The nanobody in this post covers a patch of a reverse transcriptase from Plakobranchidae (possibly just one domain of the enzyme). On one side is a helix displaying a tyrosine and an isoleucine. Beside it runs a proline-rich loop, with positively charged side chains at the edge.

Target sequence: MPDYLSRLDNKYNWKIHPNLFRYLDNIWGPHTMDRFACMNSAQCARYNSLFFDPTTSGVDAFSQTDWRNENNFVNAPFRLLSRVLNKLDQYQALATIIAPMFRAHAFFLKLINRSIAPPIRLPKARDFCLPMSNTLPEPLRNPKWKFYAWRVCGRRNCCPADGH

Starting nanobody: QVQLQESGGGLVQAGGSLRLSCAASGSIFSSLPVGWYRQAPGKLRELVAAIDSDGETNYADSVKGRFTISRDNAKNTVYLQMNSLKAEDTAVYYCNALYWPRGSFNFYWGQGTQVTVSS

Modelled complex:
Amino acid sequence: MPDYLSRLDNKYNWKIHPNLFRYLDNIWGPHTMDRFACMNSAQCARYNSLFFDPTTSGVDAFSQTDWRNENNFVNAPFRLLSRVLNKLDQYQALATIIAPMFRAHAFFLKLINRSIAPPIRLPKARDFCLPMSNTLPEPLRNPKWKFYAWRVCGRRNCCPADGH
Amino acid sequence: QVQLQESGGGLVQAGGSLRLSCAASGSIFSSLPVGWYRQAPGKLRELVAAIDSDGETNYADSVKGRFTISRDNAKNTVYLQMNSLKAEDTAVYYCNALYWPRGSFNFYWGQGTQVTVSS
């Protein structure tokens, strides 16, 4: 397998602690689509994956047109978050996003402007990610970064508050 | 194990103030993120104020400038000072603490305290 494809799969294979996901479901759920997952890491019954697998609900989250119709859960590589926020704007869609409070990053200004609730501070990544291995993605290994769960709506003033 | 007890709710006239308390049993409460949530009949529970382990605070837009969350570590208590109360603040208020001992993640809710704001 080319090393590039293997690294992409590994980034989709980690997940947040199931009890943290259940907590987010309790306050902002039920979440209906896990946009960046695979068979082993999906935290919703329906999920999008990078490559085809037998139980995926669709390959490539950015090619999907159903974002408006879902309560989206987004645990994505942080380099993709600007694209995710643009997708939410395109479909006026509602999502929960796992992301750091990293003021210098390209996604941050839009993330703040699309937030519809106070962000929820998470513990250190080693405590909220299931320890699938000691090789967490680099942003998750940085002890200086503070992680949050963000409740966001594309084009903030157009989303229903309860997501139903 | 952490147990949370809310108090300080009641009936108050619009424009008035109340101070809610969330008292905890447990030696590590002072380091836990704590949030105040509210739920009005027929509505989803919403986070209105949070204080994290670093003491940083966040507020819902609907309460910003009127509500203040604070922590007294000596008393193992988190407070929600609610000023300039409006009828739309009527709800059951819950405190919540997130607790993640090594290898586990849990959350705890109190029983709730009713706040009723009369016009």

Residues are numbered sequentially along each chain, without an antibody numbering scheme. The structures and changes in binding all come from a computer model assessing predicted interfaces, and nothing is measured. Each design adds mutations to the reference, the best nanobody so far.

The first design is Asn96Met/Ser104Leu/Phe107His, all in CDR3. Asn96 hydrogen-bonds to the target's Tyr23, Phe107 rests against the same ring, and Ser104 grazes the target's His17. The design comes out far behind in the prediction, and the model cannot place it reliably. Losing a hydrogen bond and a hydrophobic neighbor around one tyrosine is a plausible cause.

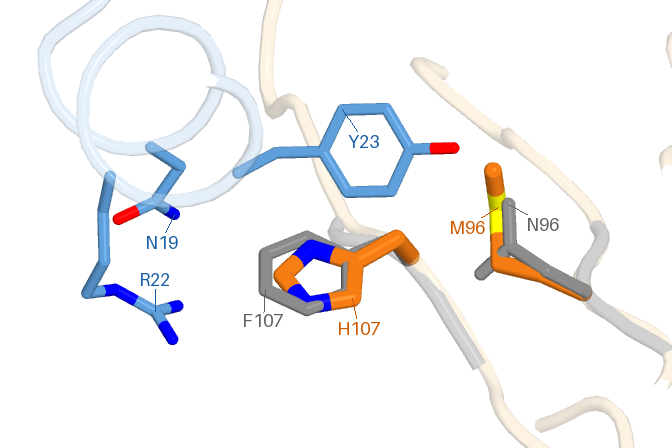
Phe107His and Asn96Met, overlaid on the reference pose near target Asn19, Arg22 and Tyr23, with old side chains gray, new ones orange and target residues blue. In every panel, a dashed line is a polar contact in that particular model; the description keeps to bonds found in a majority of the models.

Asp52Gly/Phe107Val changes CDR2's Asp52, which forms a salt bridge with the target's Arg121, along with the phenylalanine beside target Tyr23. It scores far below the reference, with no trustworthy pose. Valine may be too short to cover the tyrosine, though the missing charge could also matter.

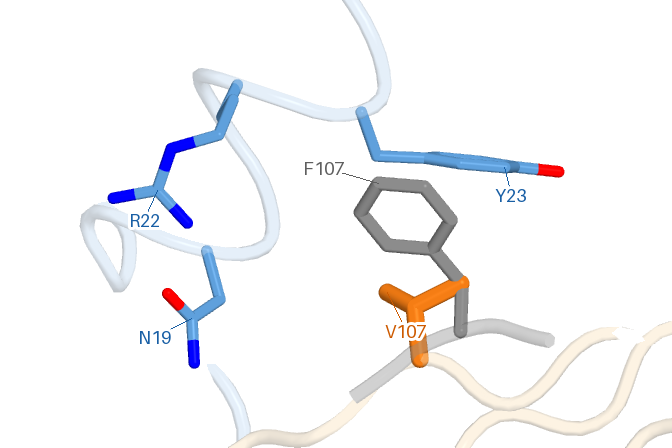
Phe107Val near target Asn19, Arg22 and Tyr23.

In Asn58Thr/Ser104Thr, the outgoing CDR2 asparagine lies against the target's Pro119, while the serine only brushes target His17. The prediction is about level, so the reference stays. Thr58 skims target Pro118 and Thr104 behaves like serine, suggesting that neither original contact contributes much here.

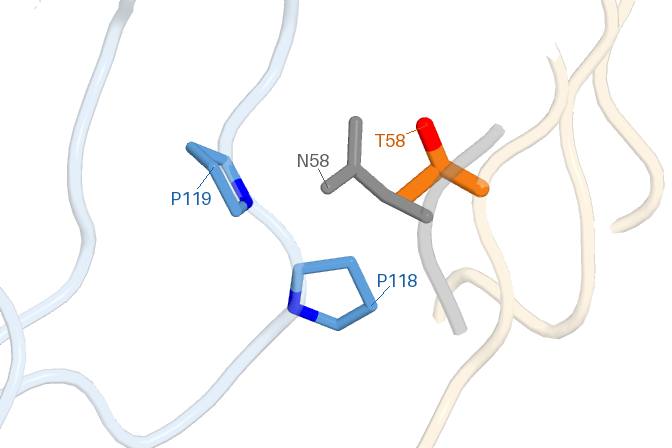
Asn58Thr beside target Pro118 and Pro119.

Pro33Gln/Gly103Tyr replaces two residues with only glancing contacts: Pro33 in CDR1 with the target's Arg121, and Gly103 in CDR3 with its His17. This design scores far above the reference and takes its place. Gln33 hydrogen-bonds to the backbone of target Arg121, which proline cannot do, while Tyr103 lightly touches target His17, Arg126 and Asp127. The binder's Asn58 also gains a bond to the backbone of target Pro119, and its Phe105 reaches target Tyr23. These gains apparently outweigh the loss of the salt bridges from binder Asp54 to target Arg121 and Lys146.

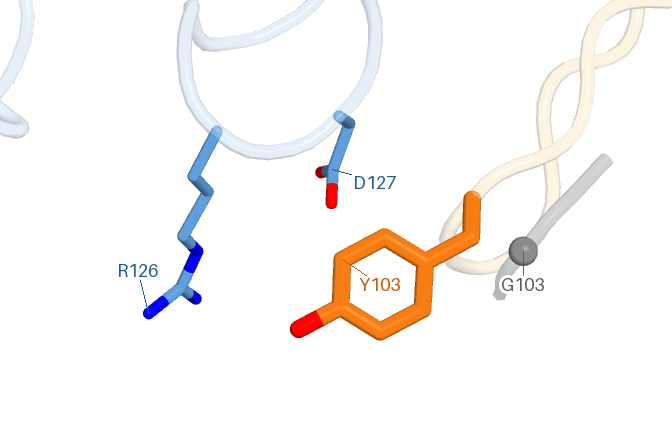
Gly103Tyr near target Arg126 and Asp127.

Next is Ile28Thr/Asp52Ala/Pro101Ala. Ile28 in CDR1 and Pro101 in CDR3 have no lasting contact with the target, whereas Asp52 still pairs with its Arg121. The design comes out ahead in the prediction and becomes the reference. The new side chains touch little or nothing, but the binder's Asp54 regains target Arg121, Glu56 hydrogen-bonds to target Tyr148, and the Tyr103 backbone bonds to target His17. The benefit may come from the loops settling differently.

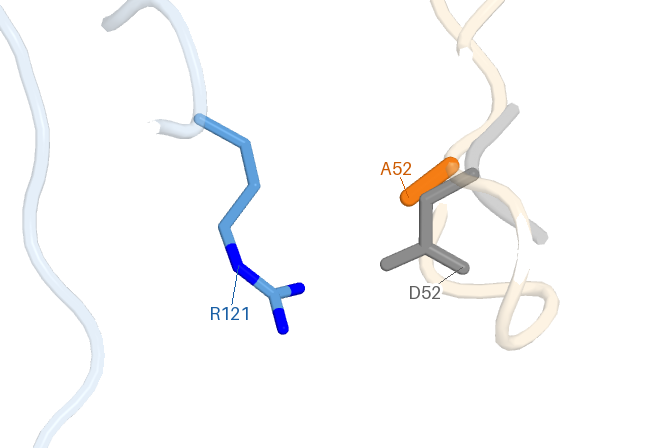
Asp52Ala next to target Arg121.

Asp54Glu/Phe105His/Phe107Leu alters that restored salt bridge and two CDR3 rings. Phe105 nestles among the target's His17, Asn19, Leu20 and Tyr23, and Phe107 now covers its Arg22 and Tyr23. The result falls far behind in the prediction, without a dependable pose. Glutamate keeps the charge, so weaker hydrophobic packing on the helix is the likelier explanation.

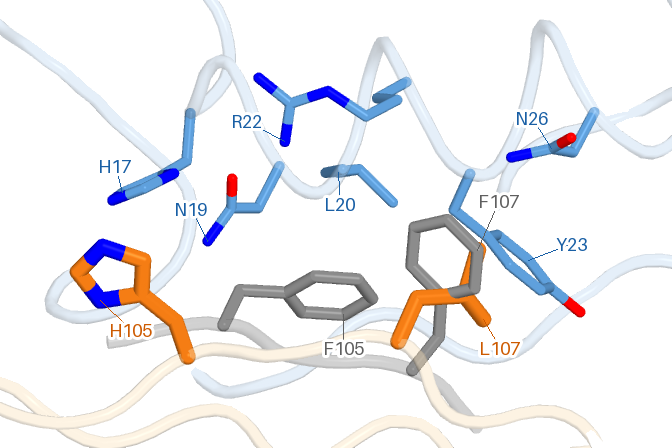
Phe105His and Phe107Leu by target His17, Asn19, Leu20, Arg22 and Tyr23.

Ala52Asp/Ala101Pro/Tyr103Asp restores two starting residues in place of alanines that graze target Arg121 and Asp127. It also removes Tyr103, which leans on target Leu130 and bonds to His17. The design scores about even and is not kept. Asp52 recovers its salt bridge and Asp103 loses touch with the target, but binder Arg102 takes over the backbone bond to target His17, perhaps compensating.

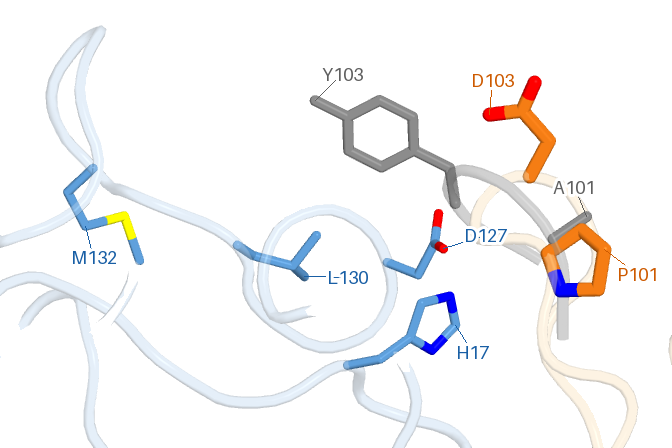
Tyr103Asp and Ala101Pro near target His17, Asp127 and Leu130.

Gln33Pro/Tyr103Gly reverses an earlier pair, replacing the residues that bond to the target's Arg121 backbone and His17. It scores below the reference. Both bonds disappear, as does the packing on target Leu130. Since the previous design tolerates losing Tyr103, Gln33 is probably the more valuable of the two, though neither is tested alone.

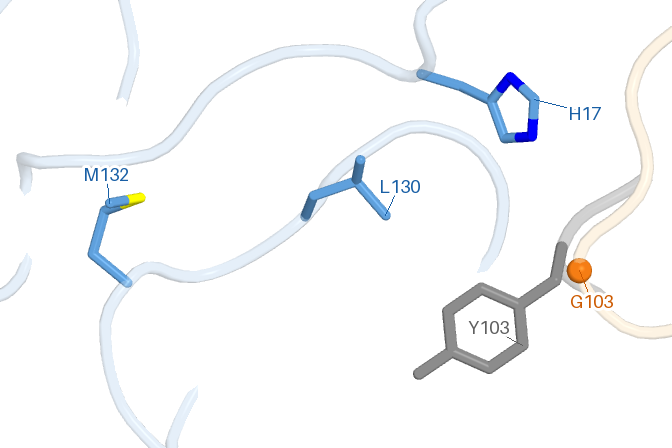
Tyr103Gly near target His17, Leu130 and Met132.

Ala52Thr/Asn96Tyr/Arg102Gly combines changes at two light contacts, with target Arg121 and Asp127, and one at the asparagine bonded to target Tyr23. This one comes out behind in the prediction. Thr52 packs against the arginine and Gly102 stays peripheral, but Tyr96 hardly meets target Tyr23. A bulky ring seems a poor substitute for a short, well-placed amide.

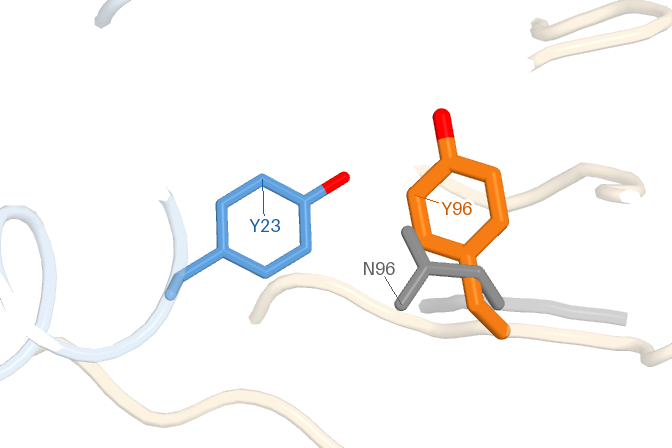
Asn96Tyr beside target Tyr23.

In Tyr59Ile/Trp100Asn/Phe107Met, CDR2's Tyr59 starts out skimming target Pro118, CDR3's Trp100 lies on target Leu122 and Pro123, and Phe107 sits on the helix. The design scores far below the reference. Ile59 and Met107 keep their predecessors' partners, and Asn100 even adds a hydrogen bond to target Asp127. However, binder Asn58 and Trp109 lose bonds to target Pro119 and Asn26. Removing two large rings may loosen the whole fit.

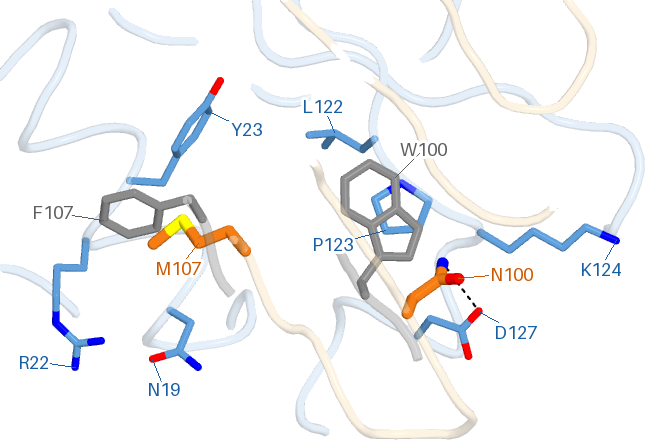
Phe107Met and Trp100Asn with target Arg22, Tyr23, Leu122, Pro123 and Asp127.

Trp100Phe/Ala101Ser/Tyr103Phe changes the CDR3 residues facing target Leu122 and Pro123, Asp127, and His17 and Leu130, respectively. The prediction is essentially unchanged. Phe100 still covers target Pro123, while Ser101 and Phe103 make only faint contacts. A smaller ring appears sufficient at position 100.

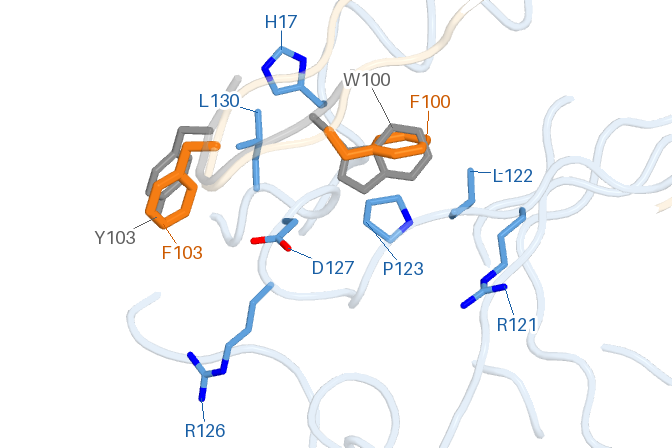
Tyr103Phe and Trp100Phe near target His17, Leu122, Pro123 and Leu130.

Ser31Arg/Val34Ile/Trp100Phe pairs the same tryptophan replacement with changes to two CDR1 residues that make no steady target contact. It scores on a par with the reference. Arg31 and Ile34 stay out of the interface and Phe100 again rests on target Pro123, which likely explains the tie.

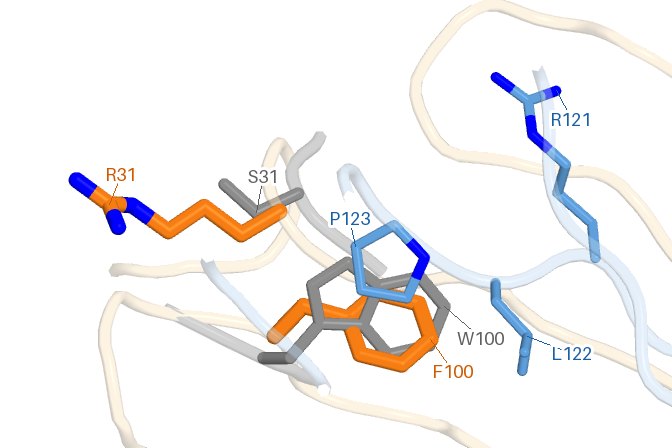
Trp100Phe and Ser31Arg with target Arg121, Leu122 and Pro123.

Arg102Met/Phe105Met replaces an arginine that brushes target Asp127 and the ring tucked beside target His17 and Leu20. The design comes out level in the prediction, leaving the reference in place. Met102 makes no stable contact, but Met105 packs against target His17, Leu20 and Phe128 and preserves a backbone hydrogen bond to Asn19. This spot seems to need hydrophobic bulk more than an aromatic ring.

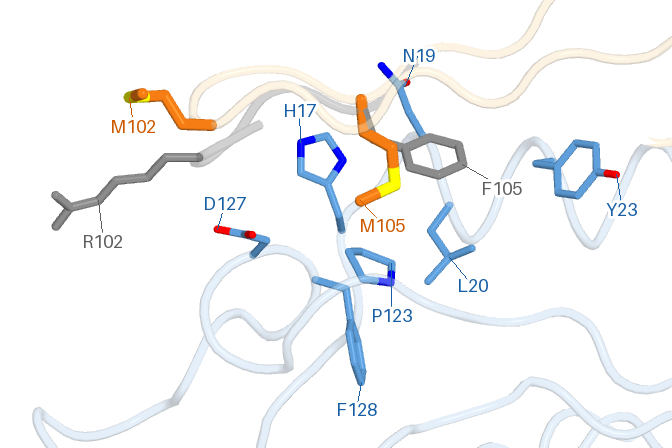
Phe105Met and Arg102Met near target His17, Asn19, Leu20, Asp127 and Phe128.

Asp54Gly/Asn96Arg changes the binder's salt bridge to target Arg121 and its hydrogen bond to target Tyr23. It scores far below the reference, and no convincing pose emerges. A long, charged arginine may not fit where asparagine sits, although the lost acid could share the blame.

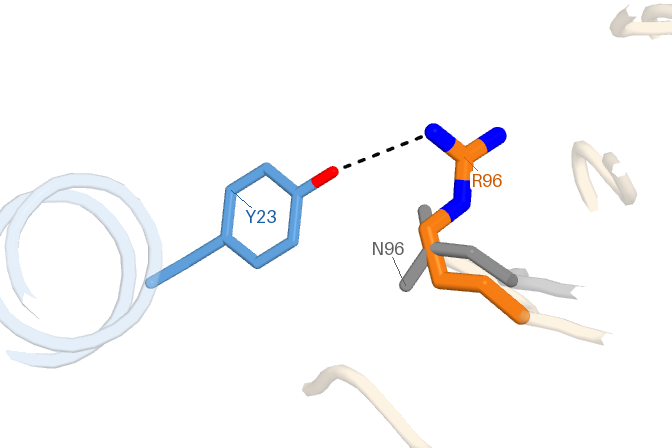
Asn96Arg beside target Tyr23.

Leu98Glu/Phe107Ile swaps two hydrophobic CDR3 residues that both press on target Tyr23. The design lands far behind in the prediction. Glu98 only grazes the tyrosine and target Arg121, Ile107 keeps the tyrosine but loses target Arg22, and framework Trp109 comes away from target Asn26 and Ile27. A charge and a smaller side chain probably disrupt the nonpolar cover over the helix.

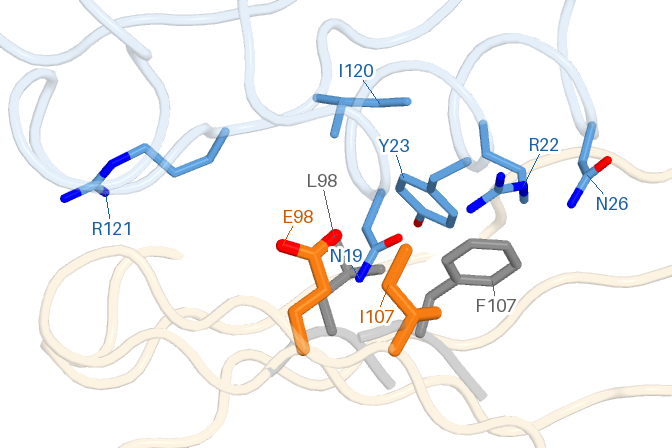
Phe107Ile and Leu98Glu near target Arg22, Tyr23, Asn26 and Arg121.

In Asn58Gly/Leu98Phe/Arg102Lys, the original residues respectively bond to the target's Pro119 backbone, pack on its Tyr23 and skim its Asp127. The design scores below the reference. Phe98 keeps the tyrosine and adds target Ile120, and Lys102 behaves like arginine, but Gly58 loses the hydrogen bond. That loss may outweigh the extra packing, or the larger ring may fit less well.

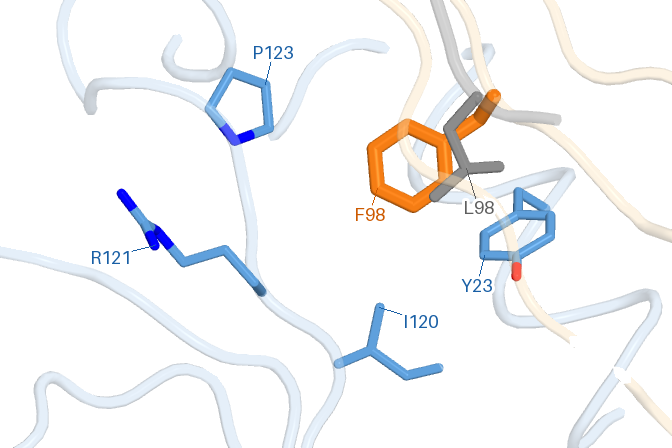
Leu98Phe with target Tyr23, Ile120, Arg121 and Pro123.

The best design overall is therefore the fifth, carrying Ile28Thr/Pro33Gln/Asp52Ala/Pro101Ala/Gly103Tyr. It scores far above the starting nanobody, and the model is confident in its interface.

Its sequence: QVQLQESGGGLVQAGGSLRLSCAASGSTFSSLQVGWYRQAPGKLRELVAAIASDGETNYADSVKGRFTISRDNAKNTVYLQMNSLKAEDTAVYYCNALYWARYSFNFYWGQGTQVTVSS

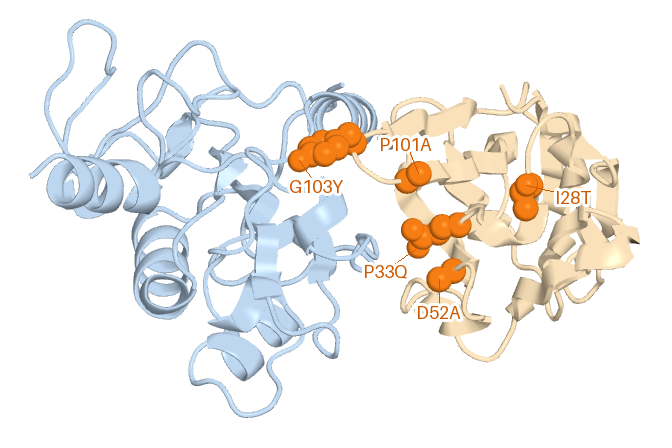
The whole final complex, with the target pale blue, the binder pale orange and side chains that differ from the start as orange spheres.

The predictions favor a binder that surrounds the target's Tyr23, with hydrogen bonds from Tyr37 and Asn96 and hydrophobic packing from Leu98, Phe105 and Phe107, while Trp109 covers target Ile27. Every design that replaces Phe107 falls far behind, and every one that replaces Asn96 or Leu98 loses ground, although other mutations always accompany them. Position 105 accepts methionine, and position 100 accepts either tryptophan or phenylalanine over target Pro123.

Along the target's loop, the predictions favor amides that reach its backbone, Gln33 and probably Asn58, with acids at binder positions 54 and 56 facing target Arg121 and Lys146. Another acid at 52 appears optional, and positions 101 to 104 tolerate variety. The changes to avoid appear to be shrinking Phe107, enlarging Asn96, and putting polar or charged side chains in place of the hydrophobic ones at 98, 100 and 105.